# Substitutions in a nanobody against a ribonuclease P protein

A glutamate sits amid the lysines, arginines and hydrophobic side chains of the site examined here, on the ribonuclease P protein component of a Parcubacteria group bacterium. The binder is a nanobody of 122 residues.

Target sequence: MLPKQYRLTKDRDFKFIFRKGRNCFKGEFGIKFLKNNLDVSRFGFVVSNKIAKKANKRNLIKRRLREIIRKNLSNIEVGLDVMIMARLEIKKLNFFELKEKLERTLWQIRILN

Starting nanobody: QVQLVESGGGLVQAGASLRLSCAASGSLQLYIVLEEGWYRQAPGKQRELVAAIRNNRGETNYADSVKGRFTISRDRAKNMVYLQMNSLKPEDTAVYYCNFELSDGYTVENSWGQGTQVTVSS

A model of the two together, with the target as the first chain:
Amino acid sequence: MLPKQYRLTKDRDFKFIFRKGRNCFKGEFGIKFLKNNLDVSRFGFVVSNKIAKKANKRNLIKRRLREIIRKNLSNIEVGLDVMIMARLEIKKLNFFELKEKLERTLWQIRILN
Amino acid sequence: QVQLVESGGGLVQAGASLRLSCAASGSLQLYIVLEEGWYRQAPGKQRELVAAIRNNRGETNYADSVKGRFTISRDRAKNMVYLQMNSLKPEDTAVYYCNFELSDGYTVENSWGQGTQVTVSS
Repeated sequence: MLPKQYRLTKDRDFKFIFRKGRNCFKGEFGIKFLKNNLDVSRFGFVVSNKIAKKANKRNLIKRRLREIIRKNLSNIEVGLDVMIMARLEIKKLNFFELKEKLERTLWQIRILN
Repeated sequence: QVQLVESGGGLVQAGASLRLSCAASGSLQLYIVLEEGWYRQAPGKQRELVAAIRNNRGETNYADSVKGRFTISRDRAKNMVYLQMNSLKPEDTAVYYCNFELSDGYTVENSWGQGTQVTVSS
């Protein structure tokens, strides 16, 4: 489980990053980020109903994405608020493929080392 | 664009201490800060690394010539990087430059300050 200190939970923070964050689009994910003033990075996840119509399936995808982040925390740059937006291409991916693609995306933009 | 401004240089006697400061401003919030550091350049010499701190986990790297005498530190909330320079030697005389290594998500670039002069007399 990704500890609460590493999660974006407030609607205000999501709206701020959505409006002001830098966009990066890499394959299966859209990434928006802003520098924060904390000693940790915080993560939010967006999974649209176009990817999965049922809420429980969207929540399963978000849980998987949080677990991938949790496993990589020691190698992730600190001091960022990051919104990870799953794109339609993730529908076909199993967990191993999802992990590999998210890790590659984060490495390419230099959030993951 | 990110702007870096160094301060704290001056003329001091050998054995003295100085603290350099680097203030980062501009659109820093739109970058991933990968590394912050201090470089120096003496007249007629190449610019050389003095000290760096990696953003992730804060690992530090020092030139051998300054180990044990200089300490790099930072304040993320204030966007400040510092270099505490103790036991200064005439060989430390140089222009000291602040450097941020930054990613915009596509490319990695380096931002540099204008430099601050440190002169150590014997």

All structures and effects described here come from computer predictions, and none has been measured. Numbering is sequential along each chain and follows no antibody scheme.

The glutamate, Glu77, lies in a target loop and initially meets the binder's CDR1 and CDR2 loops, while CDR3 reaches the target's Arg22, Cys24 and Arg110. Each step alters the reference, meaning the best design so far, and is compared with it. All substitutions are in the binder.

## Step 1: L34E and N55K

Leu34 in CDR1 rests against the target's Glu77 and Arg110, and Asn55 in CDR2 hydrogen-bonds to Glu77 and the Val78 backbone. In this model, L34E with N55K appears to leave the binder far worse at binding. No reliable complex emerges. Glutamate may repel Glu77, and lysine may not reproduce the asparagine's bonds, but the two effects cannot be separated.

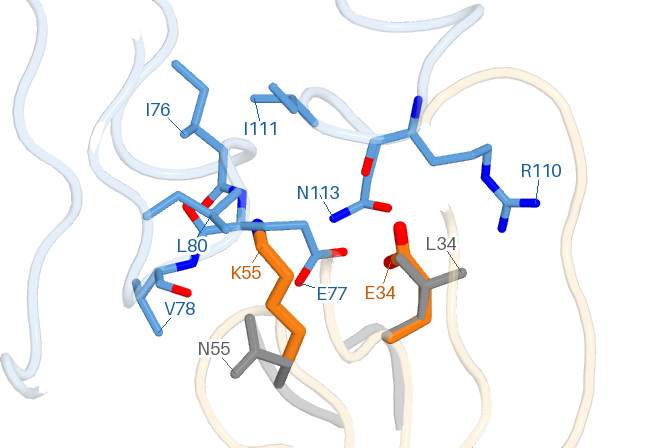
L34E and N55K are overlaid on the earlier pose near Glu77, Val78 and Arg110, with old side chains in gray, new ones in orange and target residues in blue. These views use one predicted model apiece and draw its polar contacts as dashes; the text follows the consensus of the predictions, so the two can differ.

## Step 2: L28H

Leu28 in CDR1 lies against the target's Lys35. Predicted binding after L28H is weaker. Histidine keeps that contact, and framework Arg76 gains packing with the target's Asp39, so the contacts do not explain the decline. Leucine may simply suit the lysine's hydrocarbon stem better.

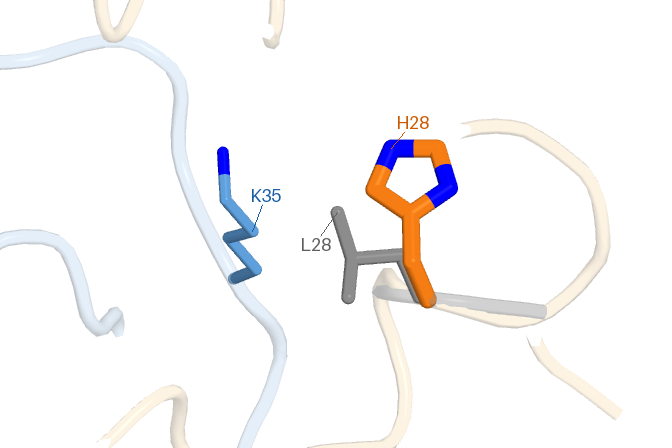
L28H is shown beside the target's Lys35.

## Step 3: D104W

Asp104 in CDR3 contacts the target's Arg22. Against the reference, the D104W variant loses heavily on predicted affinity. Its placement on the target is uncertain. Tryptophan removes a negative charge beside the arginine and adds considerable bulk, either of which could be responsible.

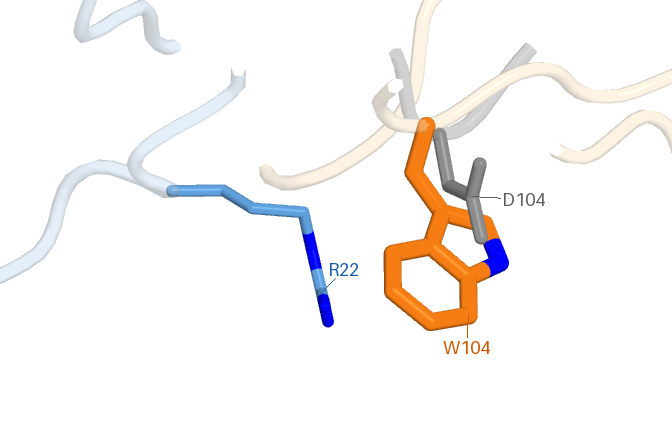
D104W is shown with the target's Arg22.

## Step 4: Q29R

Gln29 in CDR1 touches the target's Leu34 and forms a backbone-to-backbone hydrogen bond with Lys35. With Q29R, modelled binding holds about steady. Arginine keeps the bond and trades Leu34 for the target's Phe16, while the binder's Asn56 loses contact with Asn75. The backbone bond needs no particular side chain, which may explain the tolerance.

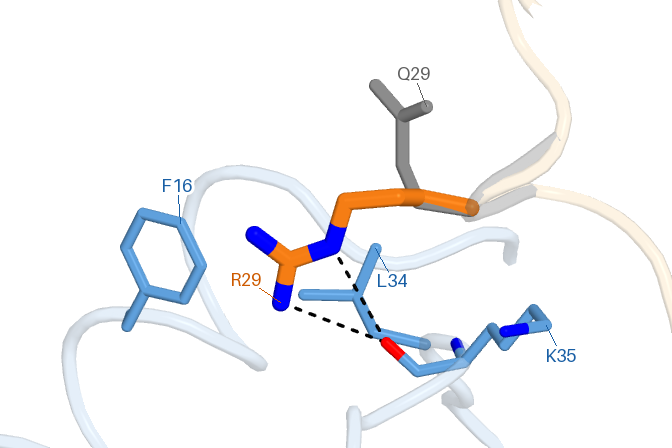
Q29R is shown among the target's Phe16, Leu34 and Lys35.

## Step 5: Y31R

Tyr31 in CDR1 only grazes the target's Arg22, Phe33, Lys35 and Leu80. Y31R appears to make the binder a much poorer partner in the model. No dependable binding mode is found. A positive charge near Arg22 and Lys35 is plausibly unfavorable, and the tyrosine ring may also support the shape of its own loop.

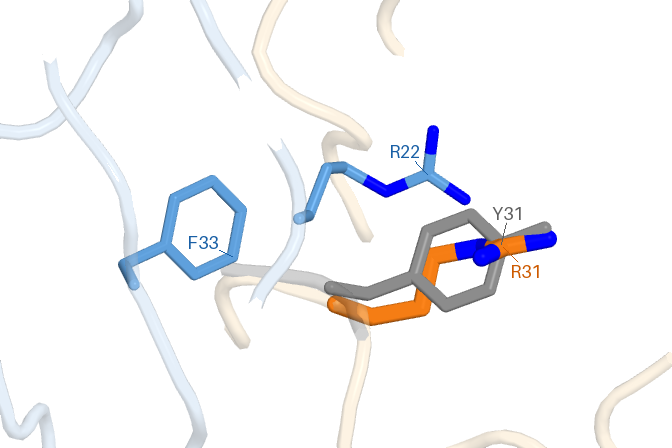
Y31R is shown near the target's Arg22 and Phe33.

## Step 6: Y106F

Tyr106 in CDR3 hydrogen-bonds to the backbone of the target's Asn23 and lies against Cys24 and Lys26. Computed binding after Y106F is about the same. Phenylalanine retains only Cys24. Elsewhere, the binder's Ser103 loses its bond to the Ile109 backbone, and Arg76 gains packing with Asp39. The tyrosine hydroxyl seems dispensable.

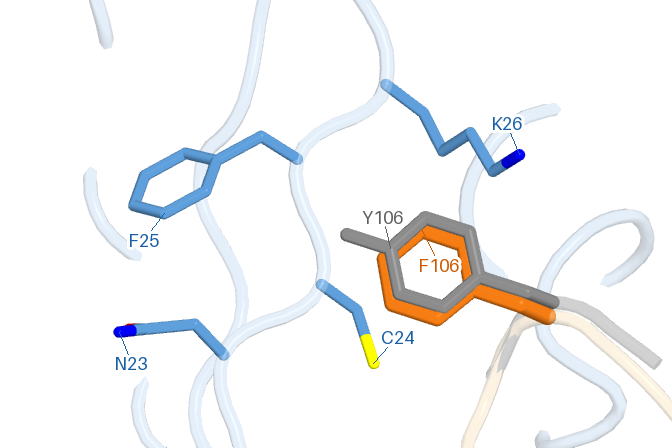
Y106F is shown along the target's Asn23, Cys24, Phe25 and Lys26.

## Step 7: Y106F and V108I

Y106F, at the contact with the target's Asn23, Cys24 and Lys26, is now paired with V108I in CDR3, where valine touches Arg110. This variant loses to the reference on predicted affinity. Phe106 keeps Cys24 and Ile108 keeps Arg110, but the binder's Leu30 loses packing with Arg22, Asn56 with Asn75, and Ser103 its bond to Ile109. Since Y106F alone is neutral, the larger isoleucine is the likely cause, perhaps by shifting the binder.

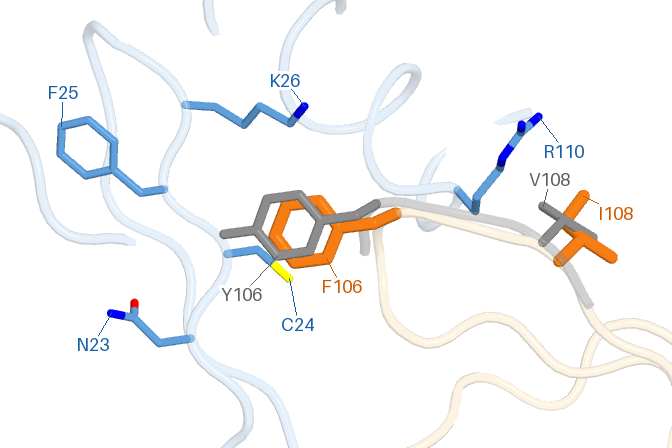
Y106F and V108I are shown with the target's Asn23, Cys24, Lys26 and Arg110.

## Step 8: Q29D

Q29D replaces the glutamine that touches the target's Leu34 and pairs with the Lys35 backbone. With Q29D, predicted binding weakens sharply. The model cannot place the binder with assurance. As arginine is tolerated here, charge alone is an unlikely explanation. Aspartate may hold its charge too close to Leu34 or disfavor the extended shape that backbone pairing usually needs.

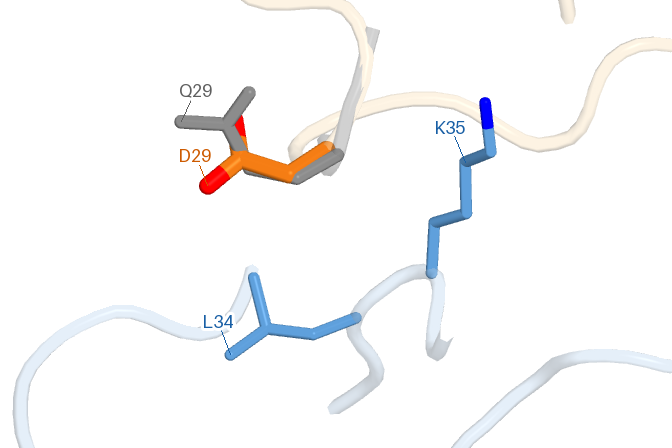
Q29D is shown beside the target's Leu34 and Lys35.

## Step 9: I32V

Ile32 in CDR1 nestles among the target's Phe33, Glu77, Leu80 and Ile111. In this model, I32V appears to leave the binder far worse at binding. No well-defined complex results. Valine is only one carbon smaller, which suggests that this largely hydrophobic patch must be filled closely.

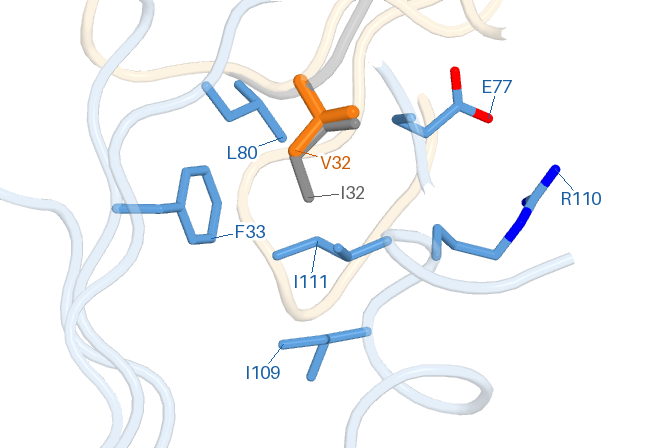
I32V is shown among the target's Phe33, Glu77, Leu80 and Ile111.

## Step 10: G105D

Gly105 in CDR3 makes only marginal contact with the target's Cys24, Lys26, Phe33, Gln108 and Ile109. Binding after G105D is predicted to be much weaker. The docked arrangement becomes uncertain. There may be no room for a side chain, or the loop may need a backbone turn that glycine adopts most easily.

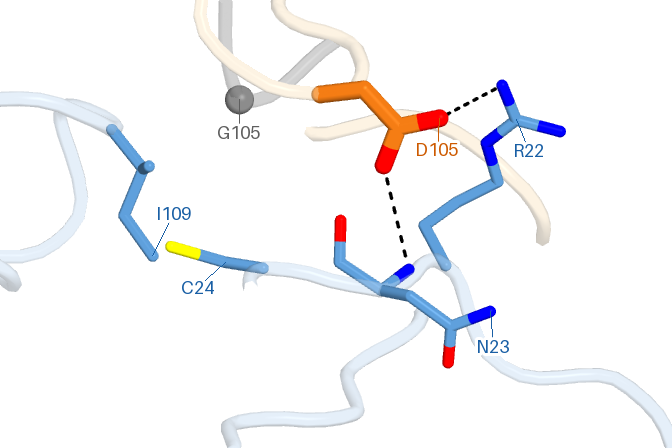
G105D is shown near the target's Arg22, Asn23, Cys24 and Ile109.

## Step 11: N55S

N55S shortens the CDR2 side chain that hydrogen-bonds to the target's Glu77 and Val78 backbone. Against the reference, the variant loses on computed affinity. Serine scarcely reaches either partner, and the binder's neighboring Asn56 loses its contact with Asn75 and its bonds to the Ser74 and Ile76 backbones. Asn55 therefore seems to position the adjoining loop as well.

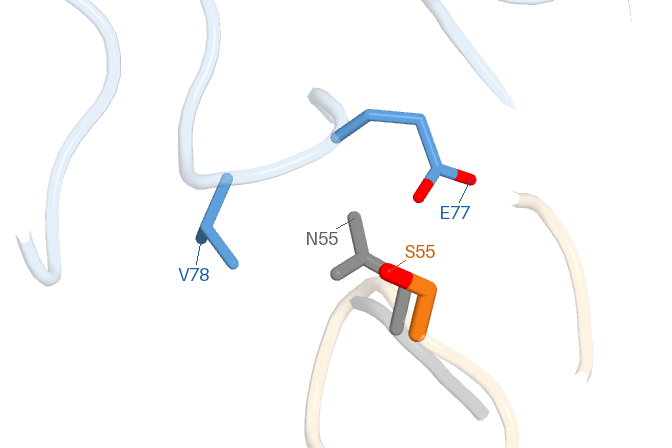
N55S is shown with the target's Glu77 and Val78.

## Step 12: V33R

Val33 in CDR1 just brushes the target's Lys35 and Glu77. With V33R, modelled binding falls steeply. No credible pose is obtained. Although arginine could in principle pair with Glu77, crowding or repulsion from Lys35 may dominate.

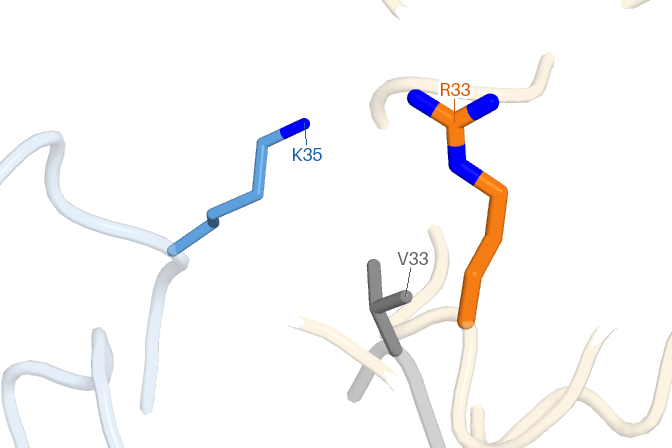
V33R is shown beside the target's Lys35.

## Step 13: R57M and Y106L

Arg57 in CDR2 touches the target's Ser74 and hydrogen-bonds to its backbone, while Tyr106 meets Asn23, Cys24 and Lys26. Together, R57M and Y106L appear in the model to leave the binder far worse at binding. The complex is not reliably placed. Methionine lacks arginine's hydrogen-bond donors and leucine lacks an aromatic ring, so either could be at fault.

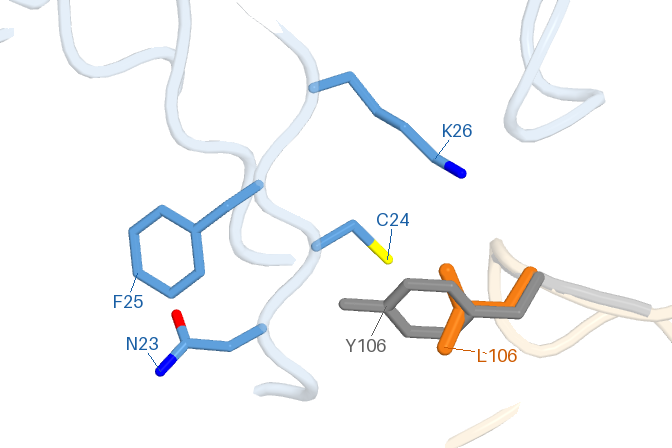
Y106L is overlaid on the earlier pose beside the target's Asn23, Cys24, Phe25 and Lys26.

## Step 14: I32N and L34F

Ile32 occupies the patch around the target's Phe33, Leu80 and Ile111, and Leu34 lies against Glu77 and Arg110. Predicted binding after I32N and L34F is far weaker. No trustworthy arrangement is found. A polar amide in the hydrophobic patch is a plausible cause, though the phenylalanine's own effect remains unknown.

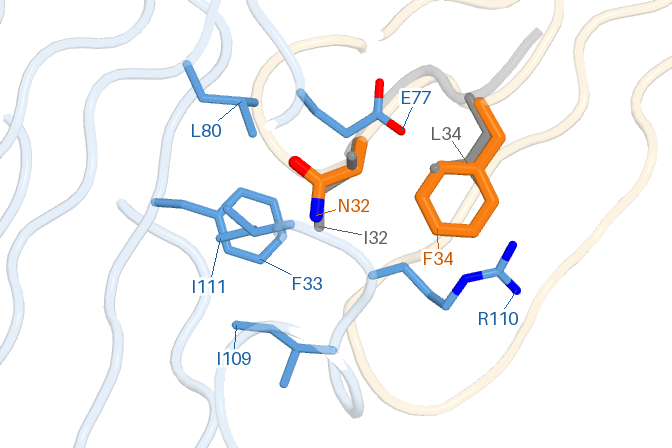
I32N and L34F are overlaid on the earlier pose among the target's Phe33, Glu77, Leu80 and Arg110.

## Step 15: N55H and G105I

Asn55 bonds to the target's Glu77 and Val78, and Gly105 sits lightly near Cys24 and Ile109. The variant carrying N55H and G105I loses by a wide margin on predicted affinity. Its binding mode is unresolved. Both positions have proved sensitive on their own, so altered hydrogen bonding and crowding may each contribute.

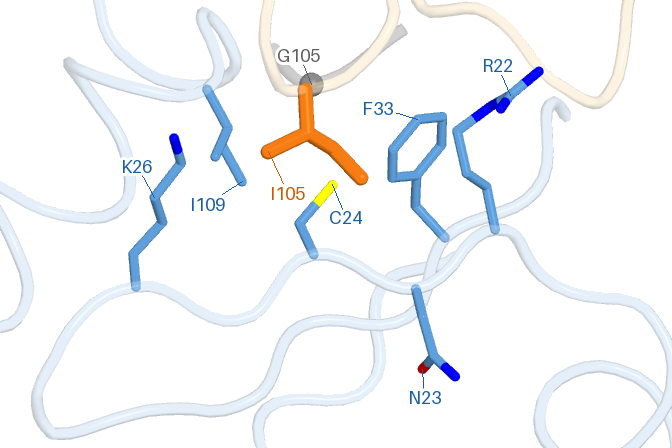
G105I is overlaid on the earlier pose near the target's Cys24, Lys26, Phe33 and Ile109.

## Step 16: I32V and L34T

I32V and L34T shrink the side chains facing the target's Phe33 patch and its Glu77 and Arg110, respectively. With this pair, computed binding weakens greatly. The model settles on no firm pose. I32V alone does as much, so the step reveals little about threonine beyond its failure to compensate.

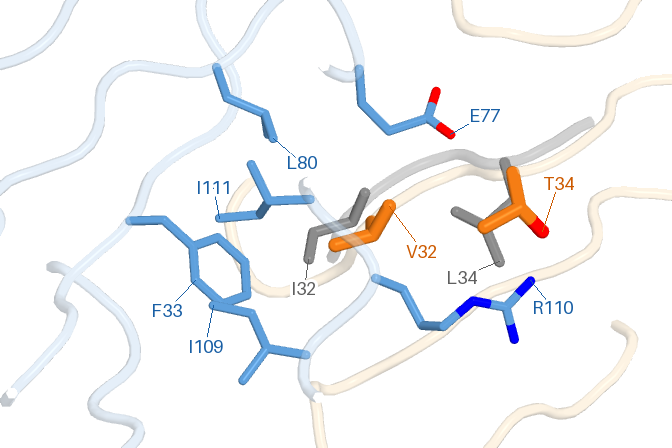
I32V and L34T are overlaid on the earlier pose among the target's Phe33, Glu77, Leu80 and Arg110.

## Step 17: N55D

N55D turns the amide that bonds to the target's Glu77 and Val78 into a carboxylate of similar size. In this model, it appears to leave the binder far worse at binding. No dependable complex forms. Aspartate's side chain cannot donate hydrogen bonds and probably repels Glu77.

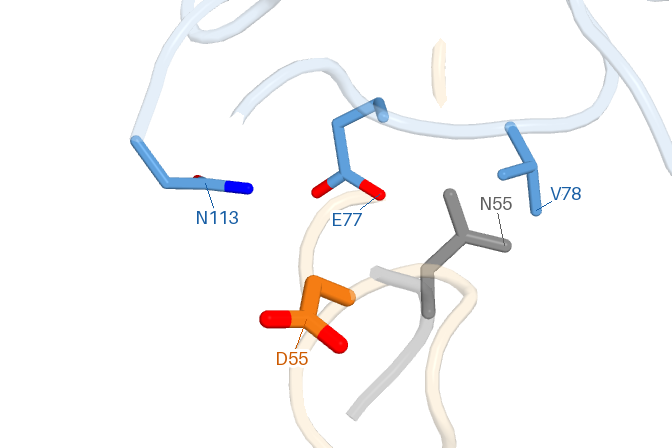
N55D is shown with the target's Glu77, Val78 and Asn113.

## Step 18: Q29V and V33I

Gln29 contacts the target's Leu34 and the Lys35 backbone, while Val33 only skims Lys35 and Glu77. Predicted binding after Q29V and V33I is stronger, and this variant becomes the reference. Val29 preserves both interactions and Ile33 now presses against Lys35, although the binder's Asn56 loses contact with Asn75. Valine may favor an extended backbone, and isoleucine may add reach without arginine's charge. Neither is tested alone, so the gain belongs to the pair.

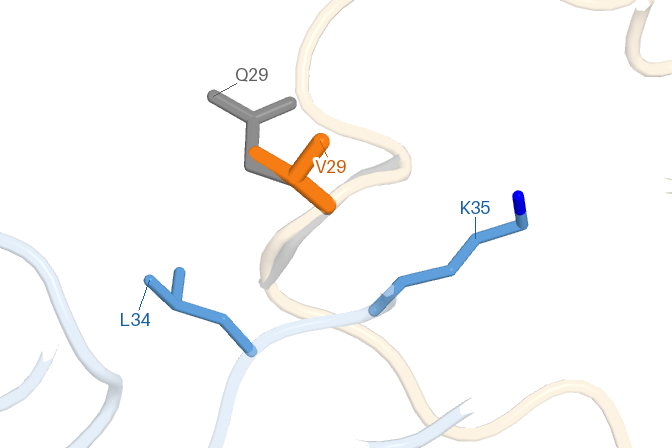
Q29V is shown beside the target's Leu34 and Lys35.

## Step 19: L34K

In the new reference, the binder's Leu34 still rests against the target's Glu77 and Arg110. The L34K variant wins on predicted affinity and is carried forward. Lysine stays against Glu77, forms a salt bridge with it, and hydrogen-bonds to Asn113 and the Arg110 backbone. The binder's Ile32 trades Ile111 for Arg110, Asn56 regains Asn75 and Arg76 gains Val78, while Leu30 loses packing with Arg22 and Ser103 its bond to Ile109. Lysine probably succeeds by offering a hydrocarbon stem, as leucine does, together with a charged tip that satisfies nearby polar groups.

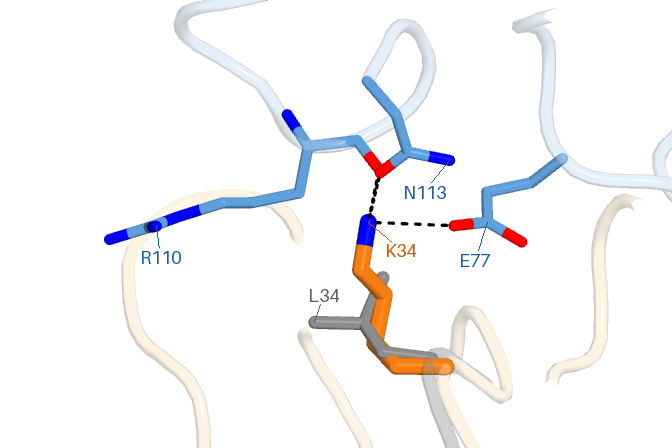
L34K is shown with the target's Glu77, Arg110 and Asn113.

## The resulting design

The best design carries Q29V, V33I and L34K, all in CDR1. It is predicted to bind far better than the starting nanobody, with moderate confidence in the modelled interface.

Final sequence: QVQLVESGGGLVQAGASLRLSCAASGSLVLYIIKEEGWYRQAPGKQRELVAAIRNNRGETNYADSVKGRFTISRDRAKNMVYLQMNSLKPEDTAVYYCNFELSDGYTVENSWGQGTQVTVSS

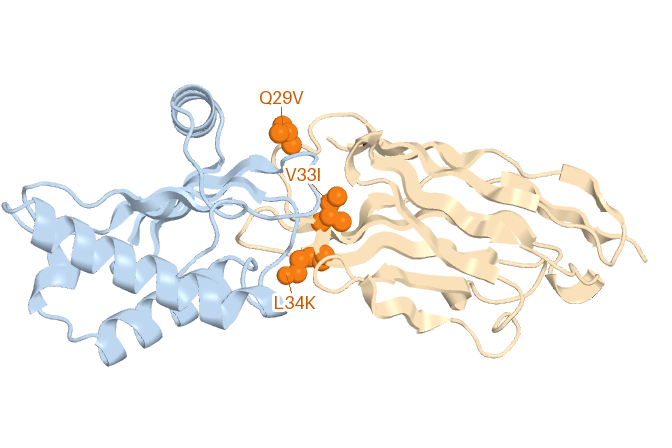
The whole final complex is shown with the target in pale blue, the binder in pale orange and the side chains that differ from the start as orange spheres.

## What the predictions favor

The predictions favor a binder that fills the hydrophobic patch at the target's Phe33 and Leu80 and complements Glu77. On the binder, this means isoleucine at 32, lysine at 34 and asparagine at 55, with Asn56 and Arg57 bonding to the adjacent target backbone. Along the target's Leu34 and Lys35, they favor leucine at binder position 28 and the pairing of valine at 29 with isoleucine at 33, with the backbone bond from 29 intact.

Tyr31, Asp104, Gly105 and probably Val108 are best retained, while position 106 accepts tyrosine or phenylalanine. The model argues against shrinking 32 or 55, placing aspartate at 29, 55 or 105, and placing arginine at 31 or 33. Light contact does not make a position free to change, and added charge is predicted to help only where it reaches a suitable partner, as Lys34 reaches the target's Glu77.